# Reshaping a nanobody interface on a YcfA family protein

The target, a bacterial YcfA family protein or one domain of it: MSEDRFMRGNEFIKKIQKLAKKRGISETVNSSRGKGSHVTLYFGERLTIVRNPKDELKTGTLKAMLSQLGITQNDLNDV

The starting nanobody (VHH), 123 residues long: QVQLQESGGGLVQPGGSLRLSCAASGDIFRFLETGWYRQAPGHQRELVAVKLGDVVIDYTESVKGRFTISRDNARKMVYLQMNSLKPEDTAVYYCNAIILIPRGGRPDPDDYWGQGTQVTVSS

Predicted complex (target, then binder):
Amino acid sequence: MSEDRFMRGNEFIKKIQKLAKKRGISETVNSSRGKGSHVTLYFGERLTIVRNPKDELKTGTLKAMLSQLGITQNDLNDV
Amino acid sequence: QVQLQESGGGLVQPGGSLRLSCAASGDIFRFLETGWYRQAPGHQRELVAVKLGDVVIDYTESVKGRFTISRDNARKMVYLQMNSLKPEDTAVYYCNAIILIPRGGRPDPDDYWGQGTQVTVSS
Repeated sequence: MSEDRFMRGNEFIKKIQKLAKKRGISETVNSSRGKGSHVTLYFGERLTIVRNPKDELKTGTLKAMLSQLGITQNDLNDV
Repeated sequence: QVQLQESGGGLVQPGGSLRLSCAASGDIFRFLETGWYRQAPGHQRELVAVKLGDVVIDYTESVKGRFTISRDNARKMVYLQMNSLKPEDTAVYYCNAIILIPRGGRPDPDDYWGQGTQVTVSS
């Protein structure tokens, strides 16, 4: 009975929200206009896409999302 | 106002190659995600390849090693190089992109689809 060890999209969103609060910068989450195709996560002047918040993020996807937001894995680990 | 238009489809023999192009028109700030999907008669549309930013995220298993997704941001082009084509690759291929467009205030990404281009692999 092991816990899920990989971060899911919604967990990523929550960590970014905490990081934004820690840094005192704006953060918002918008659904796409076409409903259900993606979620847009704004972090200051940057943004990234979360396609399926319930799914686990592959390592490559997580790296790309962090790069788009201008943050590192260490930034994410500290929240 | 933003439109995607595919080209490069056609009839090709098994083992052949095709290069699909997808031209984006309109006022575009940048591509956030790009992909290719395909639909054969009687089947659901399926993912072929997807690229988030500069990182290739996934290829469907049946095309790995044979197909390559790429993008030219300056020319607003997305490509799919298809090598070693097989009859089971026969389908309409659709370009998909999440595109950041200029707006007053905050840029707002939206989801766009092309009209499709037919690829037929037949001996």

The site combined target strands (T28, T40, Y42, L47, I49), loops rich in basic residues (R33, K35, H38, R51, K58) and a helical patch (G60 to Q68). The nanobody's CDR1 met the target's L47 and R51, CDR2 lay against the helix, and CDR3 reached over the strands and loops. Numbering runs sequentially along each chain, not by an antibody scheme.

Nothing here was measured: every structure and outcome is a prediction. Each round made replacements in the best design so far, and they were carried forward only if the variant outperformed it.

## The strands and the helical patch

Round 1 made R30Y + P109A. In CDR1, R30 had no steady partner, while P109 in CDR3 rested on the target's T40 and L47. The variant was about level with the starting design in silico. Y30 grazed target L47 and A109 only brushed T40, suggesting that proline's packing was dispensable.

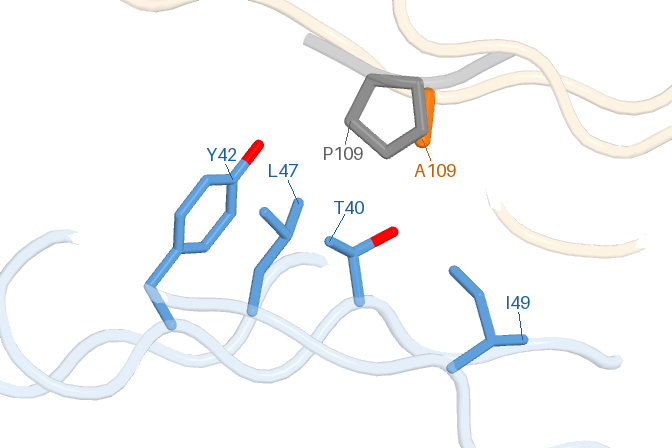
P109A near target T40, Y42, L47 and I49, with the old side chain gray, the new one orange and target residues blue, as in all close-ups. These views use one predicted model apiece and draw its polar contacts as dashes; the text goes by what most predictions agree on, which may be fewer bonds.

Round 2 tried L32I + L52P. CDR1's L32 had leaned on target L47, and CDR2's L52 on the helix residues A64, M65 and Q68. Predicted performance hardly changed. I32 skimmed target Q68, and P52 sat against T61 and A64. The nanobody's V55, I57 and D58 lost their contacts, but its V56 and D58 found target G60 and its own L47 reached target K58, perhaps in compensation.

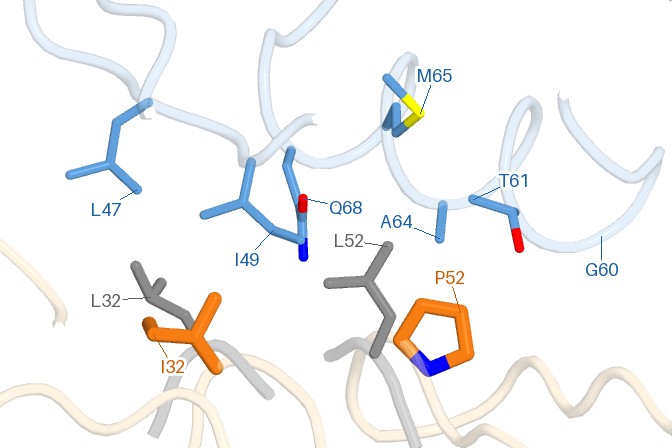
L32I + L52P with target L47, I49, T61, A64, M65 and Q68.

In round 3, L52Y + R106T changed the same helix-facing leucine and a CDR3 arginine that hydrogen-bonded to target T28 and lay against Y42. This pair underperformed in silico. No reliable binding arrangement emerged; tyrosine may have been too bulky for the helix, though the loss of arginine could also have mattered.

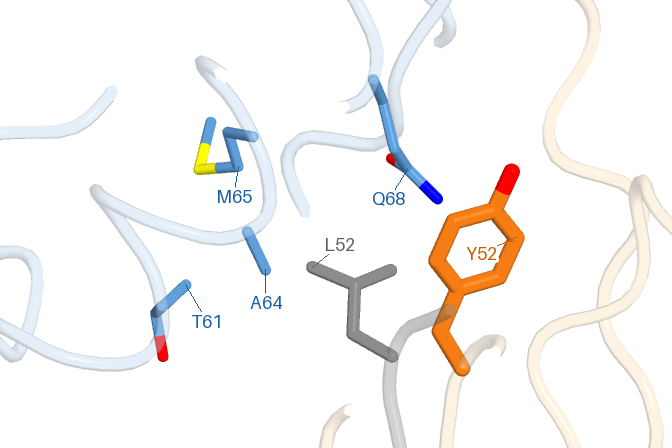
L52Y laid onto the earlier design's pose, beside target T61, A64, M65 and Q68.

Round 4 combined L32I + P109M, at two positions touching target L47, with P109 also on T40. The computed result was a tie. Both new side chains reached target L47 and I49, M109 retained T40, and backbone hydrogen bonds linked I32 to Q68 and M109 to R33. These gains may have been offset as the nanobody's I98 left target H38 and P107 lost its bond to Y42.

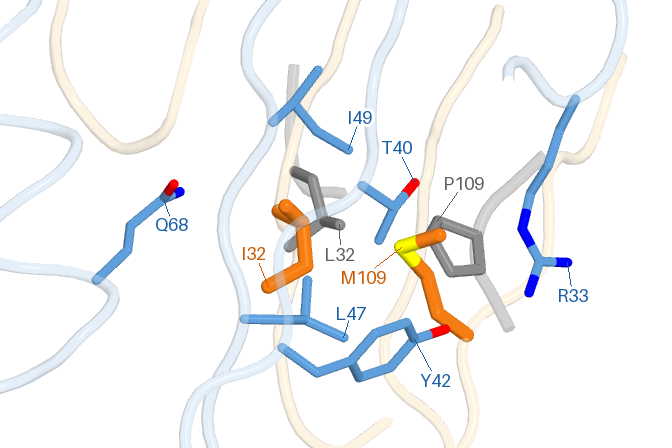
L32I + P109M among target R33, T40, Y42, L47, I49 and Q68.

## The basic loops and the strand at Y42

Round 5 introduced I98E + D111G in CDR3, where I98 had packed against target H38 and I49, and D111 had grazed H38. The variant neither outperformed nor underperformed in silico. In a shifted pose, E98 kept I49 and, along with the nanobody's E33, formed a salt bridge to target K35. G111 had no steady partner, and the bridge from D58 to target K58 disappeared, so charge pairs seem to have been traded.

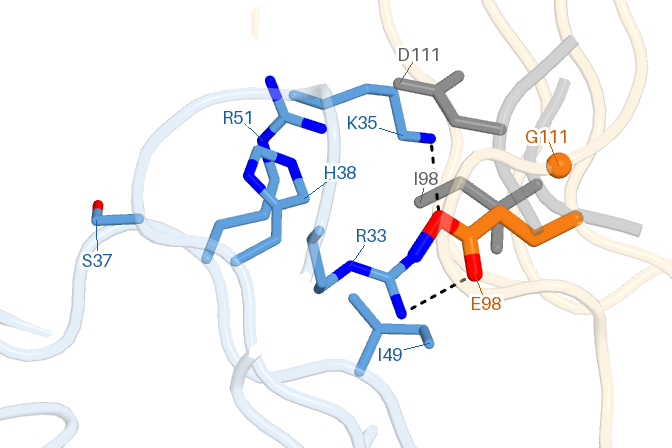
I98E + D111G near target K35, H38, I49 and R51.

Round 6 brought F29L + P107R. F29 in CDR1 had no lasting target contact, and P107 in CDR3 made a backbone hydrogen bond with target Y42. In silico, the variant outperformed the starting design by a wide margin, and both replacements were kept. The contacts do not explain why: L29 stayed off the target, R107 made the same bond, and I98 lost target H38.

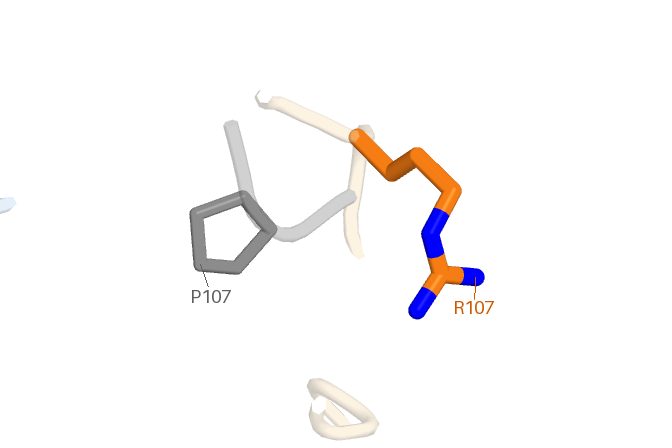
P107R, with no target residue close enough to be drawn.

## Around L47, I49 and R51

Round 7 tested L32Q + E33Q + R106M. L32 touched target L47 and bonded through the backbone to Q68, E33 formed a salt bridge with R51, and R106 now had no steady partner. The trio heavily underperformed the best design so far in silico. The pose moved, and Q32 added hydrogen bonds to target L47 and Q68, but Q33 only skimmed I49 and R51, and M106 stayed free. Losing the charge pair is a plausible cause, since an amide cannot balance arginine's charge.

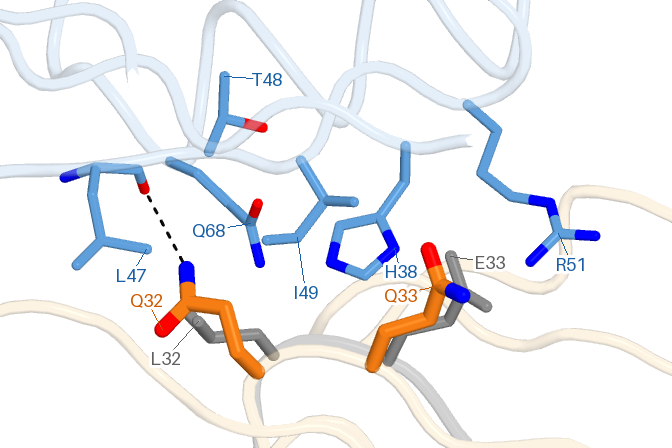
L32Q + E33Q facing target L47, I49, R51 and Q68.

For round 8, the replacements were V50W + V55I + P109V. The CDR2 valines had rested on target R51 and A64, respectively, and P109 on T40 and L47. Here the prediction showed severe underperformance. The complex could not be modelled with confidence; tryptophan might have crowded target R51, but no single replacement could be blamed.

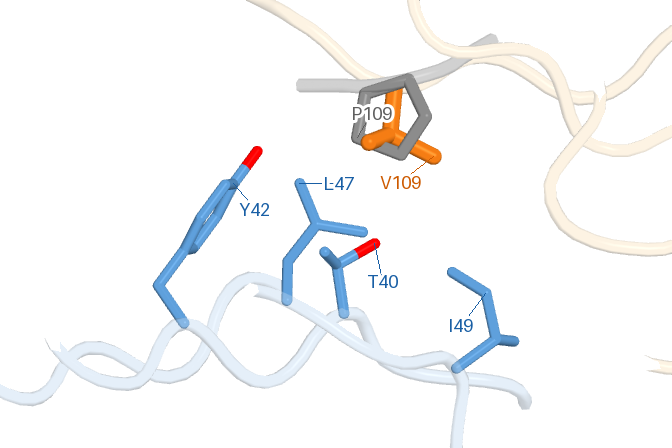
P109V beside target T40, Y42, L47 and I49.

Round 9 paired L32Y + I98V, changing the leucine on target L47 and Q68 and the isoleucine on I49. It underperformed sharply in silico. Y32 held L47 without the backbone bond to Q68, and V98 left I49, merely brushing R33. An oversized ring and a shortened side chain may each have fitted this hydrophobic patch poorly.

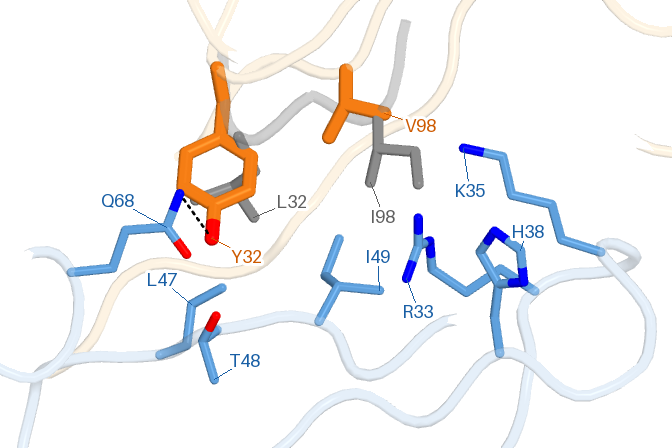
L32Y + I98V with target R33, L47, I49 and Q68.

Round 10 altered CDR3 with R106W + D108N + D111Y. R106 lacked a steady contact, D108 hydrogen-bonded to target N30 and Y42, and D111 formed a salt bridge with K35. The modelled variant underperformed. W106 gained a backbone bond to Y42, but N108 hardly reached N30 or Y42, and Y111 simply lay against K35. Removing two acids near basic loops probably outweighed the new bond.

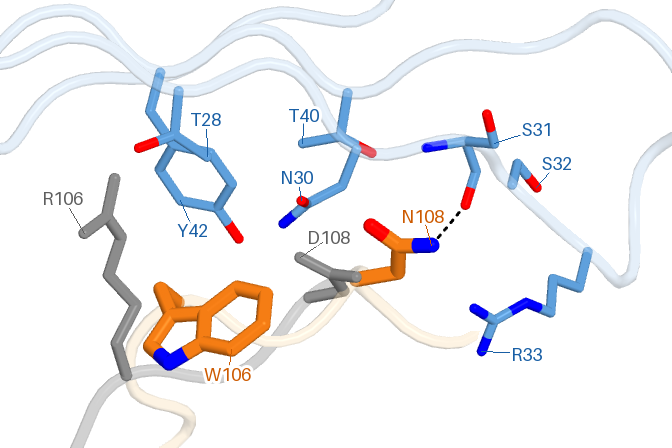
R106W + D108N near target T28, N30, R33, T40 and Y42.

## The helix face and the K35–R51 region

Round 11 applied L52N + P109Q. L52 now sat against target I49, A64 and Q68, and P109 against T40 and L47. Underperformance in silico was pronounced. With no dependable pose to inspect, one can only suspect that polar amides were ill suited to these largely nonpolar contacts.

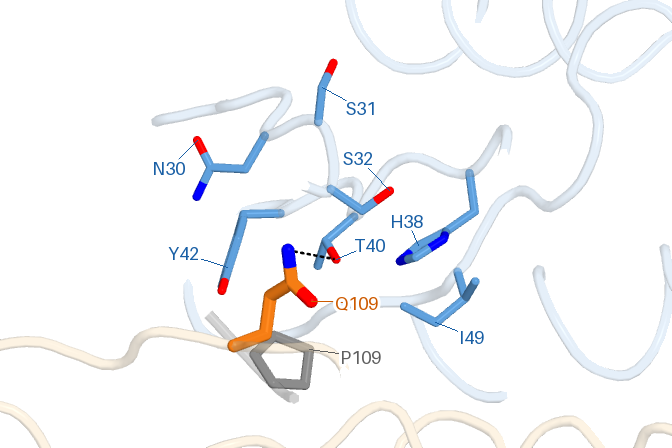
P109Q near target N30, H38, T40, Y42 and I49.

In round 12, I57G + D111V replaced a CDR2 isoleucine lying on target R51 and T61, and the aspartate paired with K35. The variant greatly underperformed in silico. The pose shifted, leaving G57 with a backbone bond to T61 and V111 grazing H38, while P109 came off target L47. New hydrogen bonds from the nanobody's D58 and N96 apparently could not make up for the lost packing and charge.

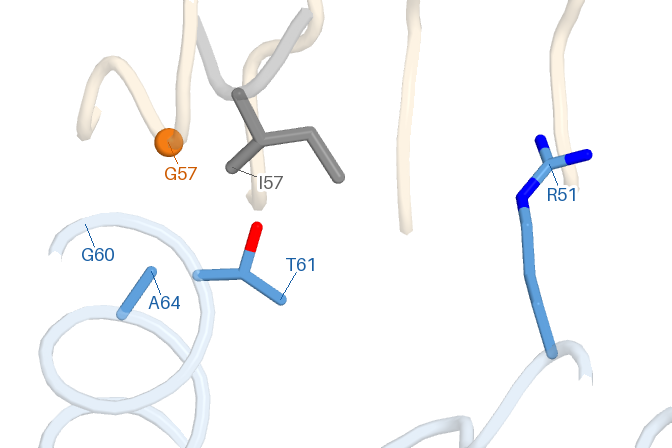
I57G beside target R51, G60, T61 and A64.

Round 13 made G53K + R107H + D111E. G53 in CDR2 had brushed target Q68, R107 bonded through the backbone to Y42, and D111 paired with K35. This combination underperformed by a large computed margin. K53 packed against Q68, H107 lost the Y42 bond, and E111 switched its salt bridge to R51. The lost bond or the removal of a flexible glycine may have been responsible.

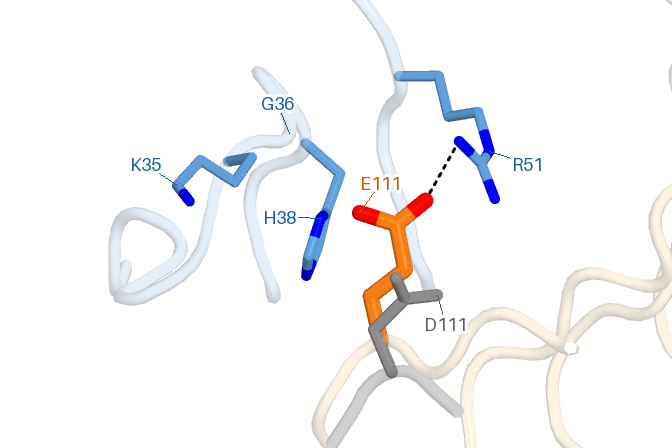
D111E among target K35, G36, H38 and R51.

Round 14 tried D58N + N96V. CDR2's D58 had no stable contact in this design, and CDR3's N96 only grazed target K35. In silico, the pair underperformed. Neither new residue engaged the target steadily, so the contacts offer little explanation, although both changes could have weakened electrostatic or polar complementarity with the basic loops.

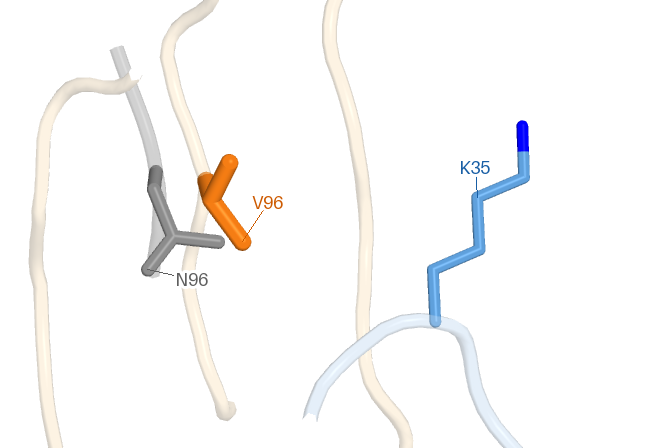
N96V near target K35.

Round 15 combined R30F + V55E + D111E. R30 had skimmed target L47, V55 had rested on A64, and D111 had paired with K35. The variant outperformed the best design so far in silico, and all three replacements went forward. F30 still just brushed L47, E55 kept A64 and added a salt bridge to the helix's K63, and E111 paired with R51. Better charge matching is a likely reason. D111E had also appeared in round 13, suggesting that its companions decided the outcome there.

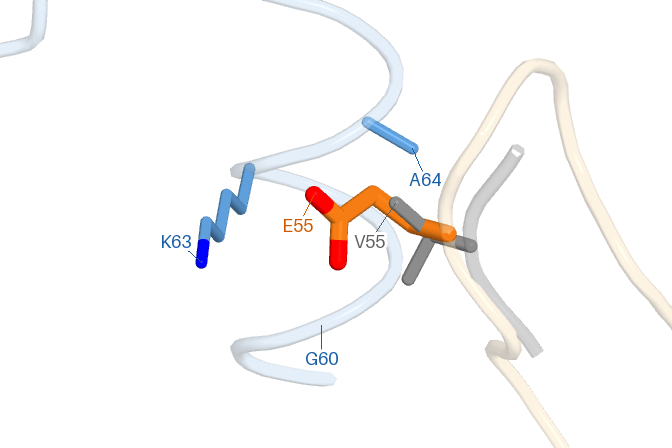
V55E against target G60, K63 and A64.

Round 16 made L52M + I57A, where L52 contacted target I49, A64 and Q68, and I57 contacted T61. The pair underperformed markedly in silico. M52 exchanged I49 for M65, A57 made a backbone bond to T61, and the nanobody's E55 lost both K63 and A64. As in round 12, shrinking position 57 may have deprived CDR2 of support on the helix.

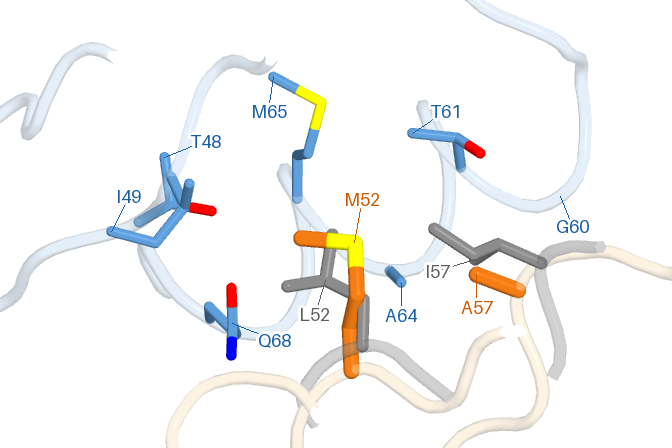
L52M + I57A with target I49, T61, A64, M65 and Q68.

## CDR3 along H38, T40 and Y42

Round 17 tested I98T + D108G. I98 lay on target H38 and I49, and D108 hydrogen-bonded to N30 and Y42. In silico, this variant underperformed substantially. T98 retained only I49, and G108 scarcely touched Y42. The nanobody's E111 moved from target R51 to K35, D58 lost a salt bridge to K58, and R107 approached the like-charged R33. Reduced packing and poorer charge balance could both have contributed.

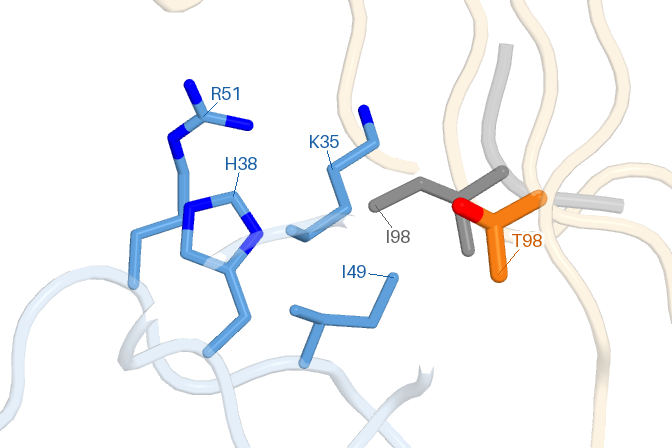
I98T near target K35, H38, I49 and R51.

Round 18 introduced N96I + I98V + R106N. N96 now hydrogen-bonded to target R51, I98 covered H38 and I49, and R106 grazed N30 and Y42. The three together underperformed in the prediction. I96 and N106 had no steady partners, and V98 held only I49. Isoleucine cannot supply asparagine's side-chain hydrogen bond, and valine was perhaps too short to span both target residues.

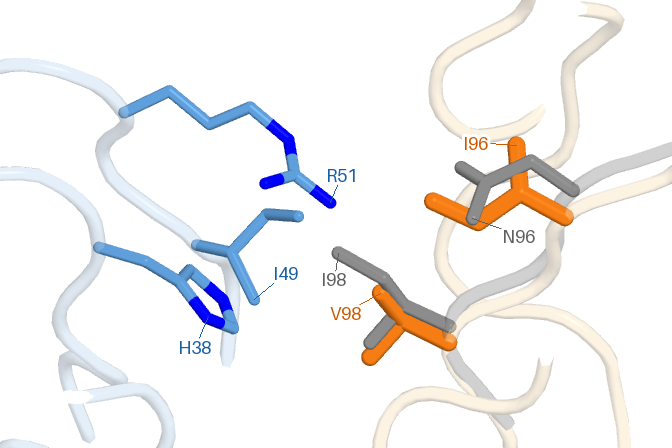
N96I + I98V beside target H38, I49 and R51.

Round 19 made L100A + P109A. L100 only skimmed target L47, while P109 rested on T40 and L47. This pair outperformed the best design so far in silico and was kept. A100 had no steady contact, but A109 retained T40 and gained a backbone bond to H38. The nanobody's F30 settled onto target L47 and R107 bonded to the backbone of E45, although D108 lost its bonds to N30 and Y42. Smaller side chains may have let the loops reseat. P109A had brought no gain alongside R30Y in round 1, so it cannot be credited alone.

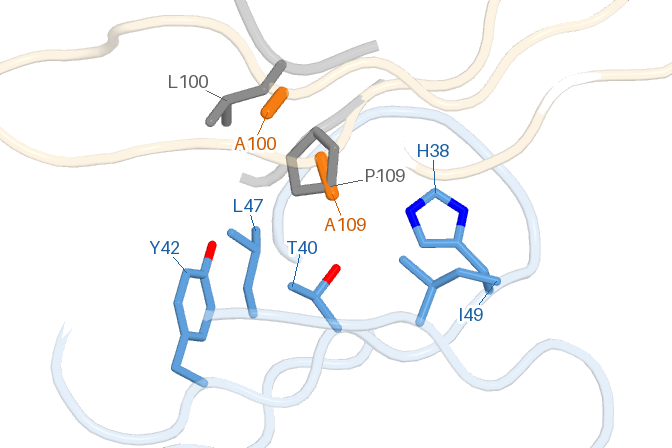
L100A + P109A with target H38, T40, Y42, L47 and I49.

## The interface as a whole

The best design overall carried F29L + R30F + V55E + L100A + P107R + P109A + D111E. It far outperformed the starting nanobody in silico, with a confidently predicted interface.

Its sequence: QVQLQESGGGLVQPGGSLRLSCAASGDILFFLETGWYRQAPGHQRELVAVKLGDEVIDYTESVKGRFTISRDNARKMVYLQMNSLKPEDTAVYYCNAIIAIPRGGRRDADEYWGQGTQVTVSS

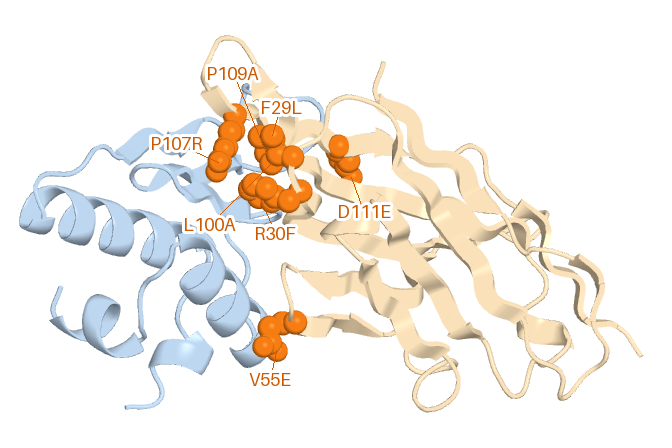
The final complex, with the target pale blue, the nanobody pale orange and side chains that differ from the start as orange spheres.

Because replacements always came in groups, preferences at single positions remain inferences. The predictions favored a hydrophobic center, with the nanobody's F30 and L32 on target L47, L52 on I49 and the helix, I57 on T61, and I98 across H38 and I49. Around it they favored acids facing basic residues: E33 and E111 at target R51, supported by a hydrogen bond from N96, and E55 at K63. In CDR3, they favored small side chains at 100 and 109, with backbone bonds from R107 to target Y42 and from A109 to H38.

The predictions argued against aromatic or polar side chains at nanobody positions 32 and 52, methionine at 52, shrinking I57 or I98, making N96 hydrophobic, and neutralizing E33 or D108. Some changes were tolerated, including isoleucine at 32, proline at 52 and glutamate at 98. Overall, they favored well-fitted aliphatic packing bordered by complementary charges, and extra hydrogen bonds did not rescue variants that gave these up.